# Side-chain swaps in a nanobody against a Catenovulum histidine kinase

The starting design was a nanobody modelled against a largely helical surface of a Catenovulum histidine kinase, possibly a single domain of it.

Target: MVIDKADALERLAGNEQLFVMLVNKFTDQYKNSTQEVANLVSSGQLKDAAVLVHSIKGAAGNLSMIELYNHAKALEAELRAENTAVDSMLTDFSQALQAVIDETSSW

Starting design: EVQLQASGGGFVQPGGSLRLSCAASGYIFGFHYMGWFRQAPGKEREFVSAISLDDDSYTYYADSVKGRFTISRDNSKNTVYLQMNSLRAEDTATYYCAPVIFIGGTVIAISYDYWGQGTQVTVSS

Predicted structure:
């Protein structure tokens, strides 16, 4: 499930206008984040990459972007362990982020 | 239904210390950050500090409190703490805890129904 809207709205006390605003703010802020994470990893800045992925994980979790949250969690764990062999996880993270953007483009 | 109870406020002289507690009752699964906010009379509510609630312990502080305040958590008690040292008159406010979302460094408090009455901190000579 790309976004569990009912779960997110329970957390937001049913405020649908706030939810839509937060989702739009999320996609506007993070639309290029796959490239930014990849650049940080390739330059050896794994702590900075982990911080960025952590921020996306937290926001995705609060907005019930389930697949993105899970892929961000897995990717963050490897980056905090300073593992550079993350190409497949970065691809999964990228696809999950794009799925959120695509799902919410008509909102 | 999450209920948040802020406590631990009081009267203290400048340079003193206080420790605030924010106890959550109910289920807070899905809230990945808990934050402290404060509001002085006649001012807008402002962000103070936040901490991640997952396995990682990322912390965030407003510039005005960095180095003086420390946020921490005890997940076994579902509680977040704010240790306030070197208190100043400008720290006088009602302090509130709330779940938060960070989007691009912007903090957004969630769930206005959960804020409660807050706890008063008064710093005066």

Numbering is sequential along each chain. CDR1 lay against target R11, H54 and the G58–N62 stretch, CDR2 faced target H54, K57, E76 and R80, and CDR3 reached across target L12, L22, K25, Y30 and N62. All structures and effects here are a model's predictions, plausible but untested. Each step changed binder residues in the current lead, initially the starting design, and was compared with it.

## I103R/S111V

In CDR3, I103 rested on target L22, K25 and Q29, while S111 grazed target R11. The modelled interface deteriorated sharply, and the variant could not be placed reliably. Arginine may have been unwelcome on a partly hydrophobic patch beside a lysine, although neither swap was tested alone.

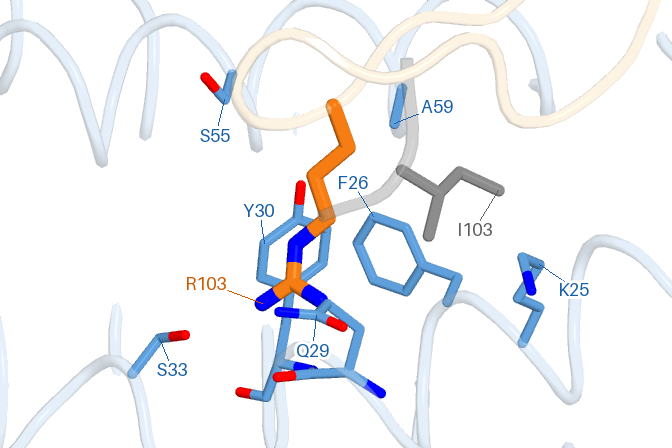
I103R overlaid on the earlier pose near target K25, F26 and Q29, with the old side chain gray, the new orange and target residues blue. Here and below, any dashes link polar atoms that lie close in one sampled model; the text goes by what most predictions agree on, which may be fewer bonds.

## H32Q/I110M

H32 in CDR1 contacted target G58, G61, N62 and Y69, and I110 in CDR3 touched target L12. The modelled interaction got stronger, making this the current lead. Q32 gave up Y69, but M110 spanned target R11, L12 and N62, and binder I101 gained target L22 and L63. Methionine's flexible reach may have helped, though the credit belongs to the pair.

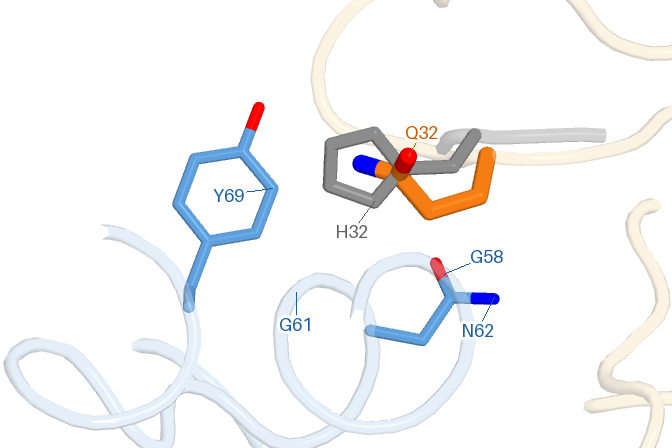
H32Q with target G58, G61, N62 and Y69.

## G30D

G30 in CDR1 only brushed target R11 and N62. The swap was predicted to be neutral and was not kept. D30 leaned on R11 and hydrogen-bonded to it through the backbone, but formed no salt bridge despite their opposite charges.

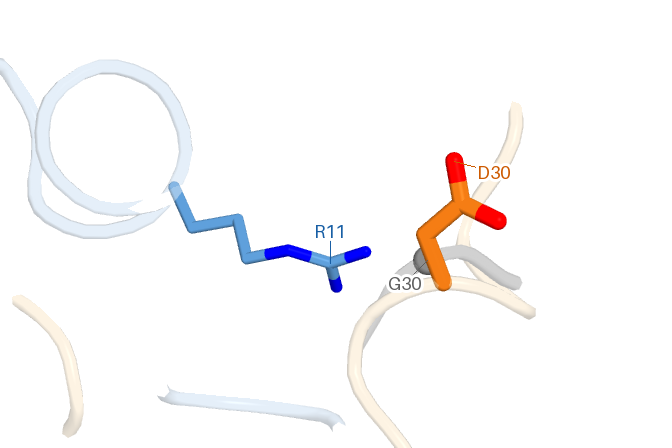
G30D beside target R11.

## I103L

I103 now lay against target L22, K25, F26 and Q29. Leucine was predicted to weaken binding greatly. It retained only K25 and F26, and binder I101 also lost target L22. The two isomers are similarly hydrophobic, so the site probably depended on isoleucine's shape.

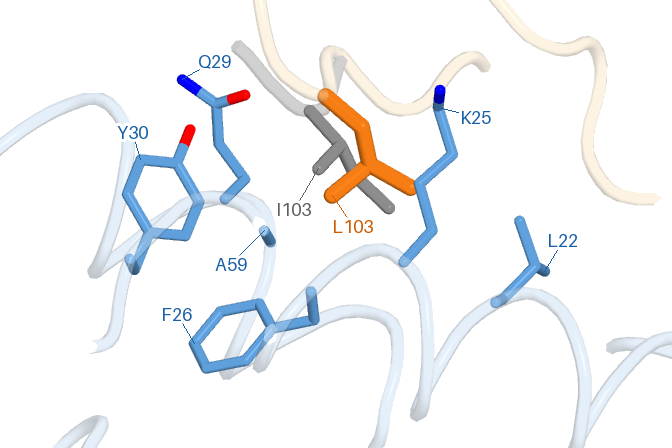
I103L among target L22, K25, F26 and Q29.

## Y33G/Y114L

Y33 in CDR1 hydrogen-bonded to target H54, and Y114 in CDR3 to the backbone of target R11. The modelled interface held about level, and the current lead stayed. Neither replacement made a steady contact, while binder G30 gained a backbone bond to target N62. Both tyrosine bonds seemed dispensable here.

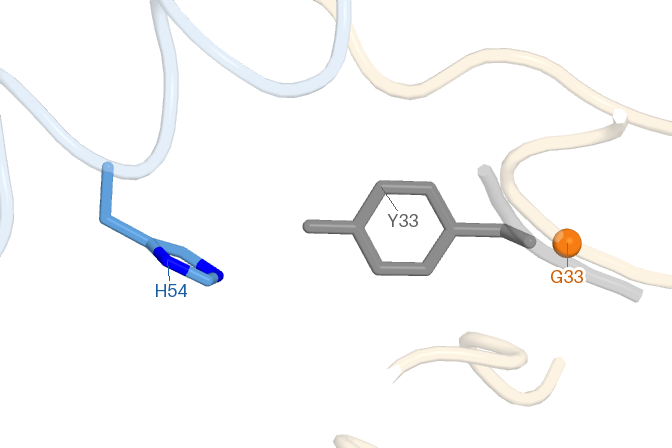
Y33G near target H54.

## F102I

F102 in CDR3 skimmed target Y30, S55 and A59. Isoleucine was predicted to be beneficial and was carried forward. Its own contacts stayed marginal, but its neighbour I103 gained target Y30, suggesting that the smaller side chain let the loop settle better.

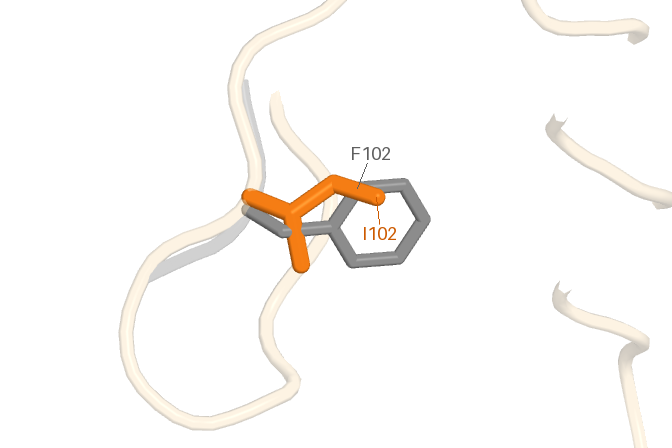
F102I, with no target residue near enough to draw.

## T106R/M110Y

In CDR3, T106 rested on target K25, and M110 on target R11, L12 and N62. The modelled interaction got weaker, so both swaps were dropped. Y110 hydrogen-bonded to N62, but R106 brought a positive charge close to K25, and binder I103 lost target F26 and Y30. Repulsion, added bulk or both may have shifted the loop.

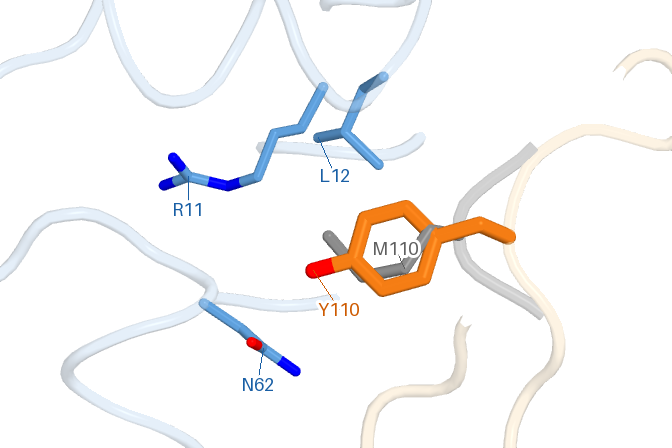
M110Y with target R11, L12 and N62.

## Q32G

Q32 covered target G58, G61 and N62. With glycine, the modelled interface deteriorated severely. G32 hardly reached G58 and N62, and binder G30 and Y114 lost their bonds to target R11. The target's glycines leave an exposed stretch of helix that probably needed a binder side chain to cover it.

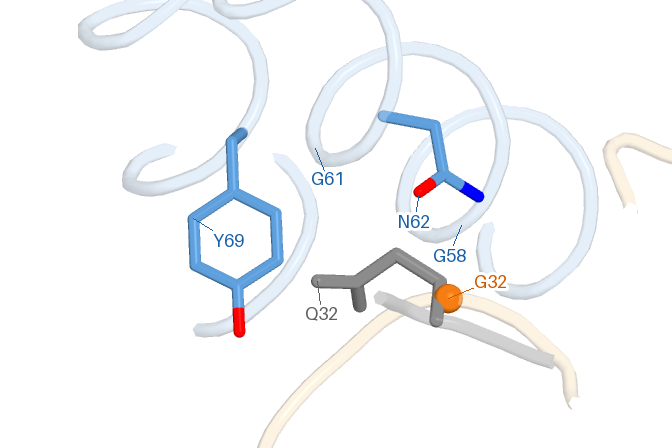
Q32G opposite target G58, G61, N62 and Y69.

## D56G/M110A

D56 in CDR2 formed a salt bridge with target R80 close to target E76, while M110 contacted target R11, L12 and N62. Together the swaps were predicted to be strongly deleterious. Neither small replacement held a steady contact, and binder V100 lost its backbone bond to target N62. Either truncation could have driven the loss.

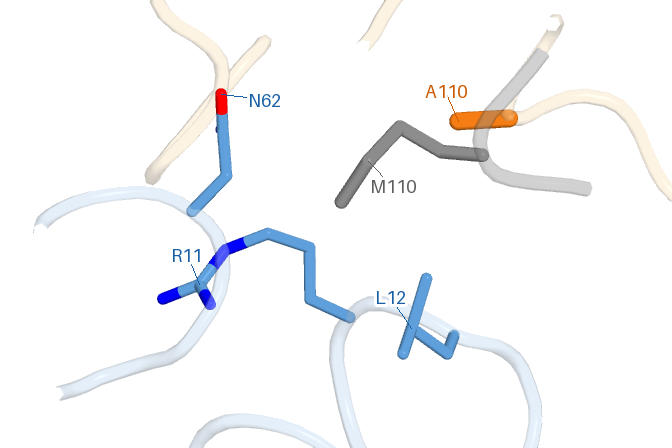
M110A with target R11, L12 and N62.

## G30Y/M110Y

The backbone of G30 bonded to target R11, and M110 lay across target R11, L12 and N62. The two tyrosines were predicted to weaken binding. Yet binder Y30 added hydrogen bonds to target D7, and Y110 added one to N62. As with the earlier M110Y pairing, binder I103 lost target Y30, hinting that the ring disturbed CDR3.

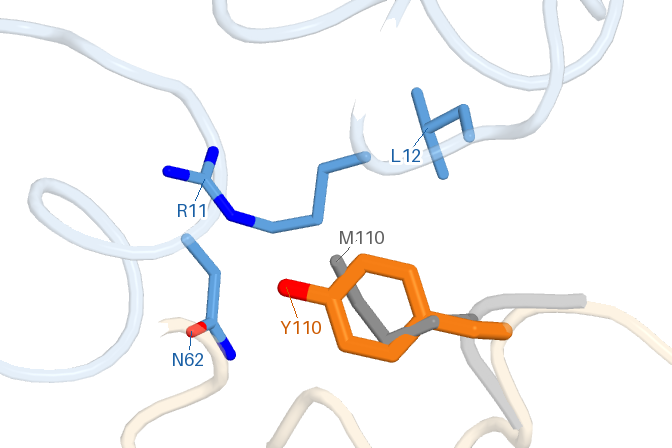
M110Y against target R11, L12 and N62.

## F31L/Y58F

F31 in CDR1 lay on target R11, while Y58 in CDR2 touched target H54 and hydrogen-bonded to target R80. The modelled interaction became much weaker. F58 lost that bond but contacted target V51 and H54. L31 scarcely reached R11, which also lost its bonds to binder G30 and Y114. Removing the ring from arginine was a plausible, though not isolated, cause.

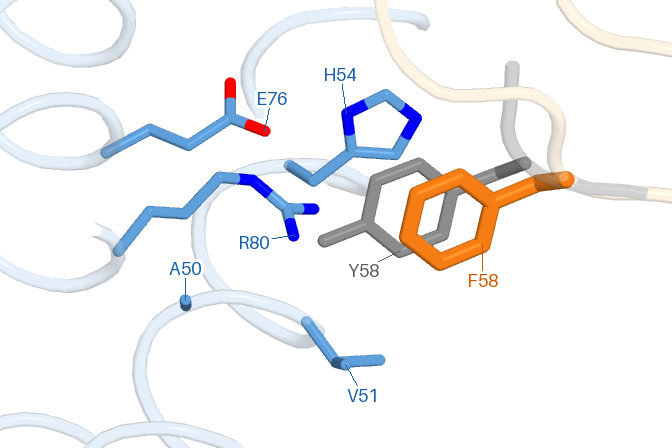
Y58F near target V51, H54 and R80.

## Y33T/D54W

Y33 bonded to target H54 and touched target G58, while D54 in CDR2 paired with target K57 near E76. The modelled interface deteriorated. T33 made no steady contact, W54 only grazed target Y69, and binder D56 lost its salt bridge to target R80. Since Y33 had seemed dispensable earlier, tryptophan in this charged region was the likelier cause.

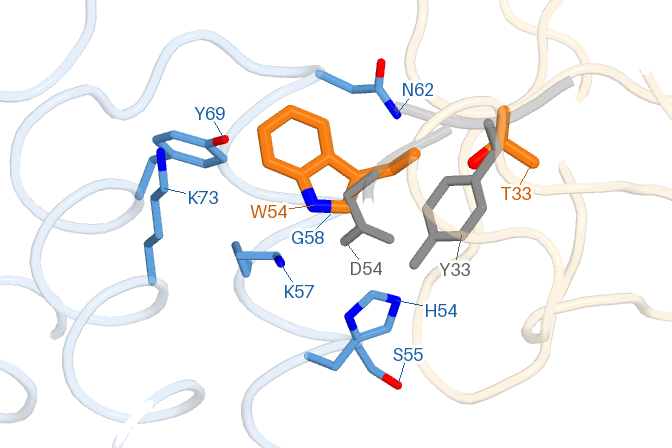
D54W and Y33T near target H54, K57, G58 and Y69.

## I108T/Y112D

In CDR3, I108 touched target L22 and K25, whereas Y112 had no steady partner. The modelled interface improved, and this became the current lead. T108 kept only L22 and D112 remained out of contact, so the contacts did not explain the gain.

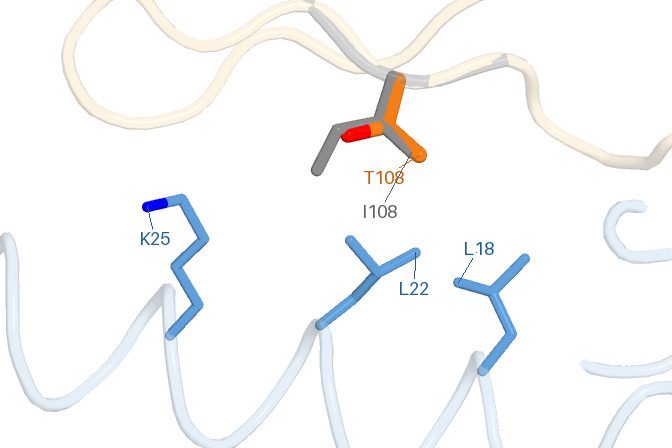
I108T with target L18, L22 and K25.

## Y33G/I103F

Y33 contacted target H54 and G58, and I103 nestled among target L22, K25, F26, Q29 and Y30. A large loss of binding was predicted. G33 had no steady contact, F103 lost L22 and Q29, and binder V100 and I101 released target N62. Given the earlier tolerance of Y33G, a poorly fitting ring at 103 seemed more likely responsible.

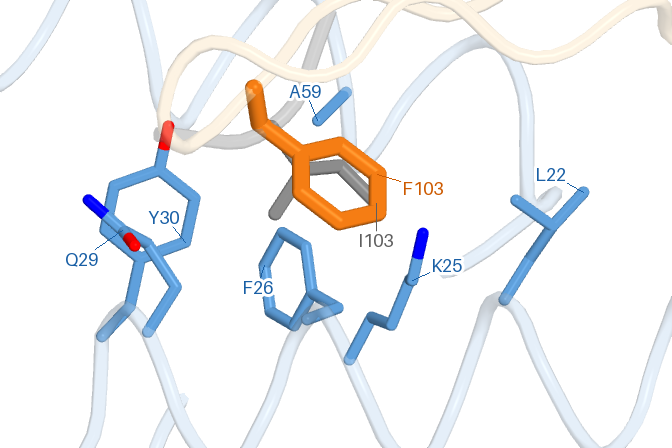
I103F among target L22, K25, F26, Q29 and Y30.

## T106D

T106 sat against target K25. Aspartate left the modelled interaction essentially unchanged and was not adopted. It kept the contact and added a salt bridge, perhaps worth little because exposed charges are already well solvated.

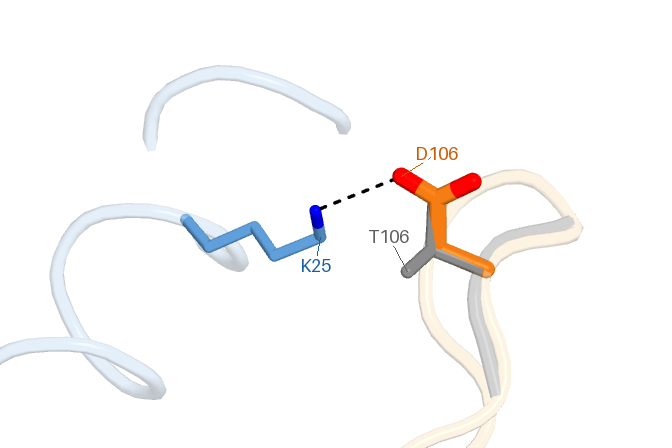
T106D beside target K25.

## I28T/S57G

Neither I28 in CDR1 nor S57 in CDR2 touched the target steadily. The pair was predicted to strengthen binding and became the current lead. Both positions stayed out of contact, but binder Y33 and framework Y60 made new contacts with target H54, and D56 gained a backbone bond to target R80. Glycine may have let CDR2 reseat, although I28T could also have contributed.

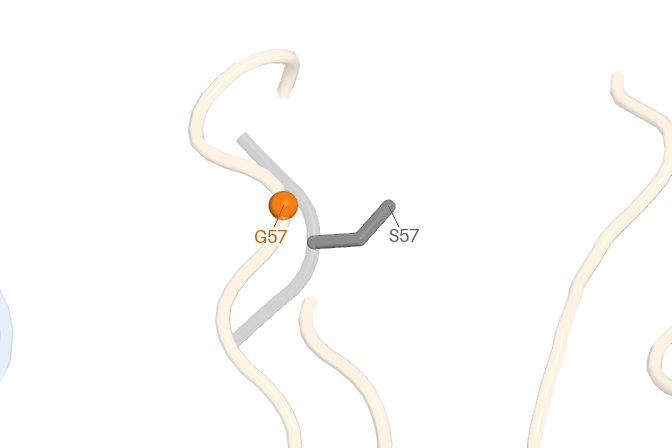
S57G, with no target residue within drawing range.

## Q32H/D56G

Q32 covered target G58, G61 and N62, while D56 engaged target H54, K57, E76 and R80. The combination was predicted to be deleterious. H32 kept glutamine's contacts and added target Y69, but G56 merely brushed R80, and binder Y60 lost its bond to H54. Losing the aspartate's polar network probably mattered, though the swaps were not separated.

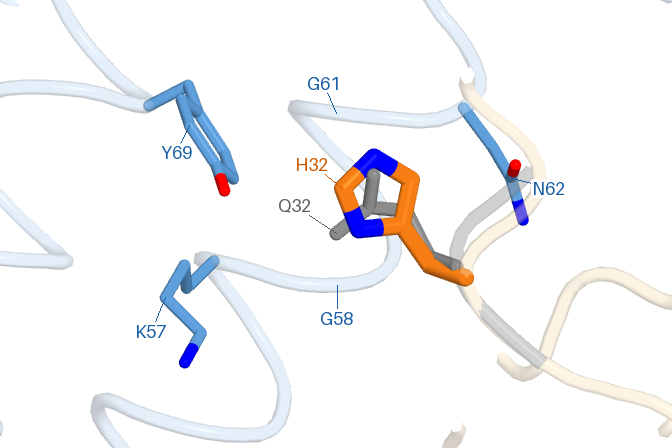
Q32H with target G58, G61, N62 and Y69.

## F31T

F31 rested on target R11. With threonine, the modelled interaction got far weaker. T31 made only glancing contact with target R11 and N62. This single swap, echoing the F31L pairing, suggested that the arginine needed a broad aromatic face against it.

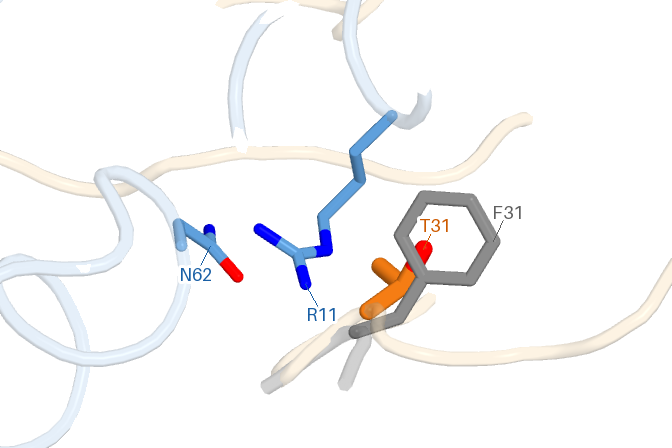
F31T near target R11 and N62.

## The best design and what the target wants

The best design carried I28T/H32Q/S57G/F102I/I108T/I110M/Y112D. Its modelled interface was confidently placed and greatly improved over the start.

Final design: EVQLQASGGGFVQPGGSLRLSCAASGYTFGFQYMGWFRQAPGKEREFVSAISLDDDGYTYYADSVKGRFTISRDNSKNTVYLQMNSLRAEDTATYYCAPVIIIGGTVTAMSDDYWGQGTQVTVSS

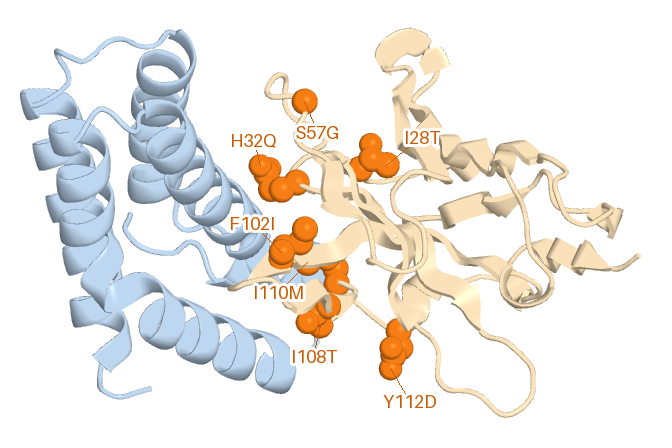
The final complex, target pale blue and binder pale orange, with changed side chains as orange spheres.

The predictions favor three binder anchors, each supported by a single swap: aromatic F31 against target R11, a side chain such as Q32 over target G58, G61 and N62, and isoleucine at 103 in the patch around target L22, F26 and Y30. Beside that last anchor, they prefer isoleucine to phenylalanine at 102.

Less directly, from paired swaps, they favor flexible M110 across target R11, L12 and N62, and acidic D54 and D56 facing target K57 and R80. Small or polar binder residues at 28, 57, 108 and 112 accompanied gains with little direct contact.

The predictions argue against shrinking the anchors, reshaping binder I103, placing tyrosine or alanine at 110, and probably putting a positive charge beside target K25. Extra polar bonds from binder positions 30 and 106 brought no predicted benefit, so close fit appeared to matter more.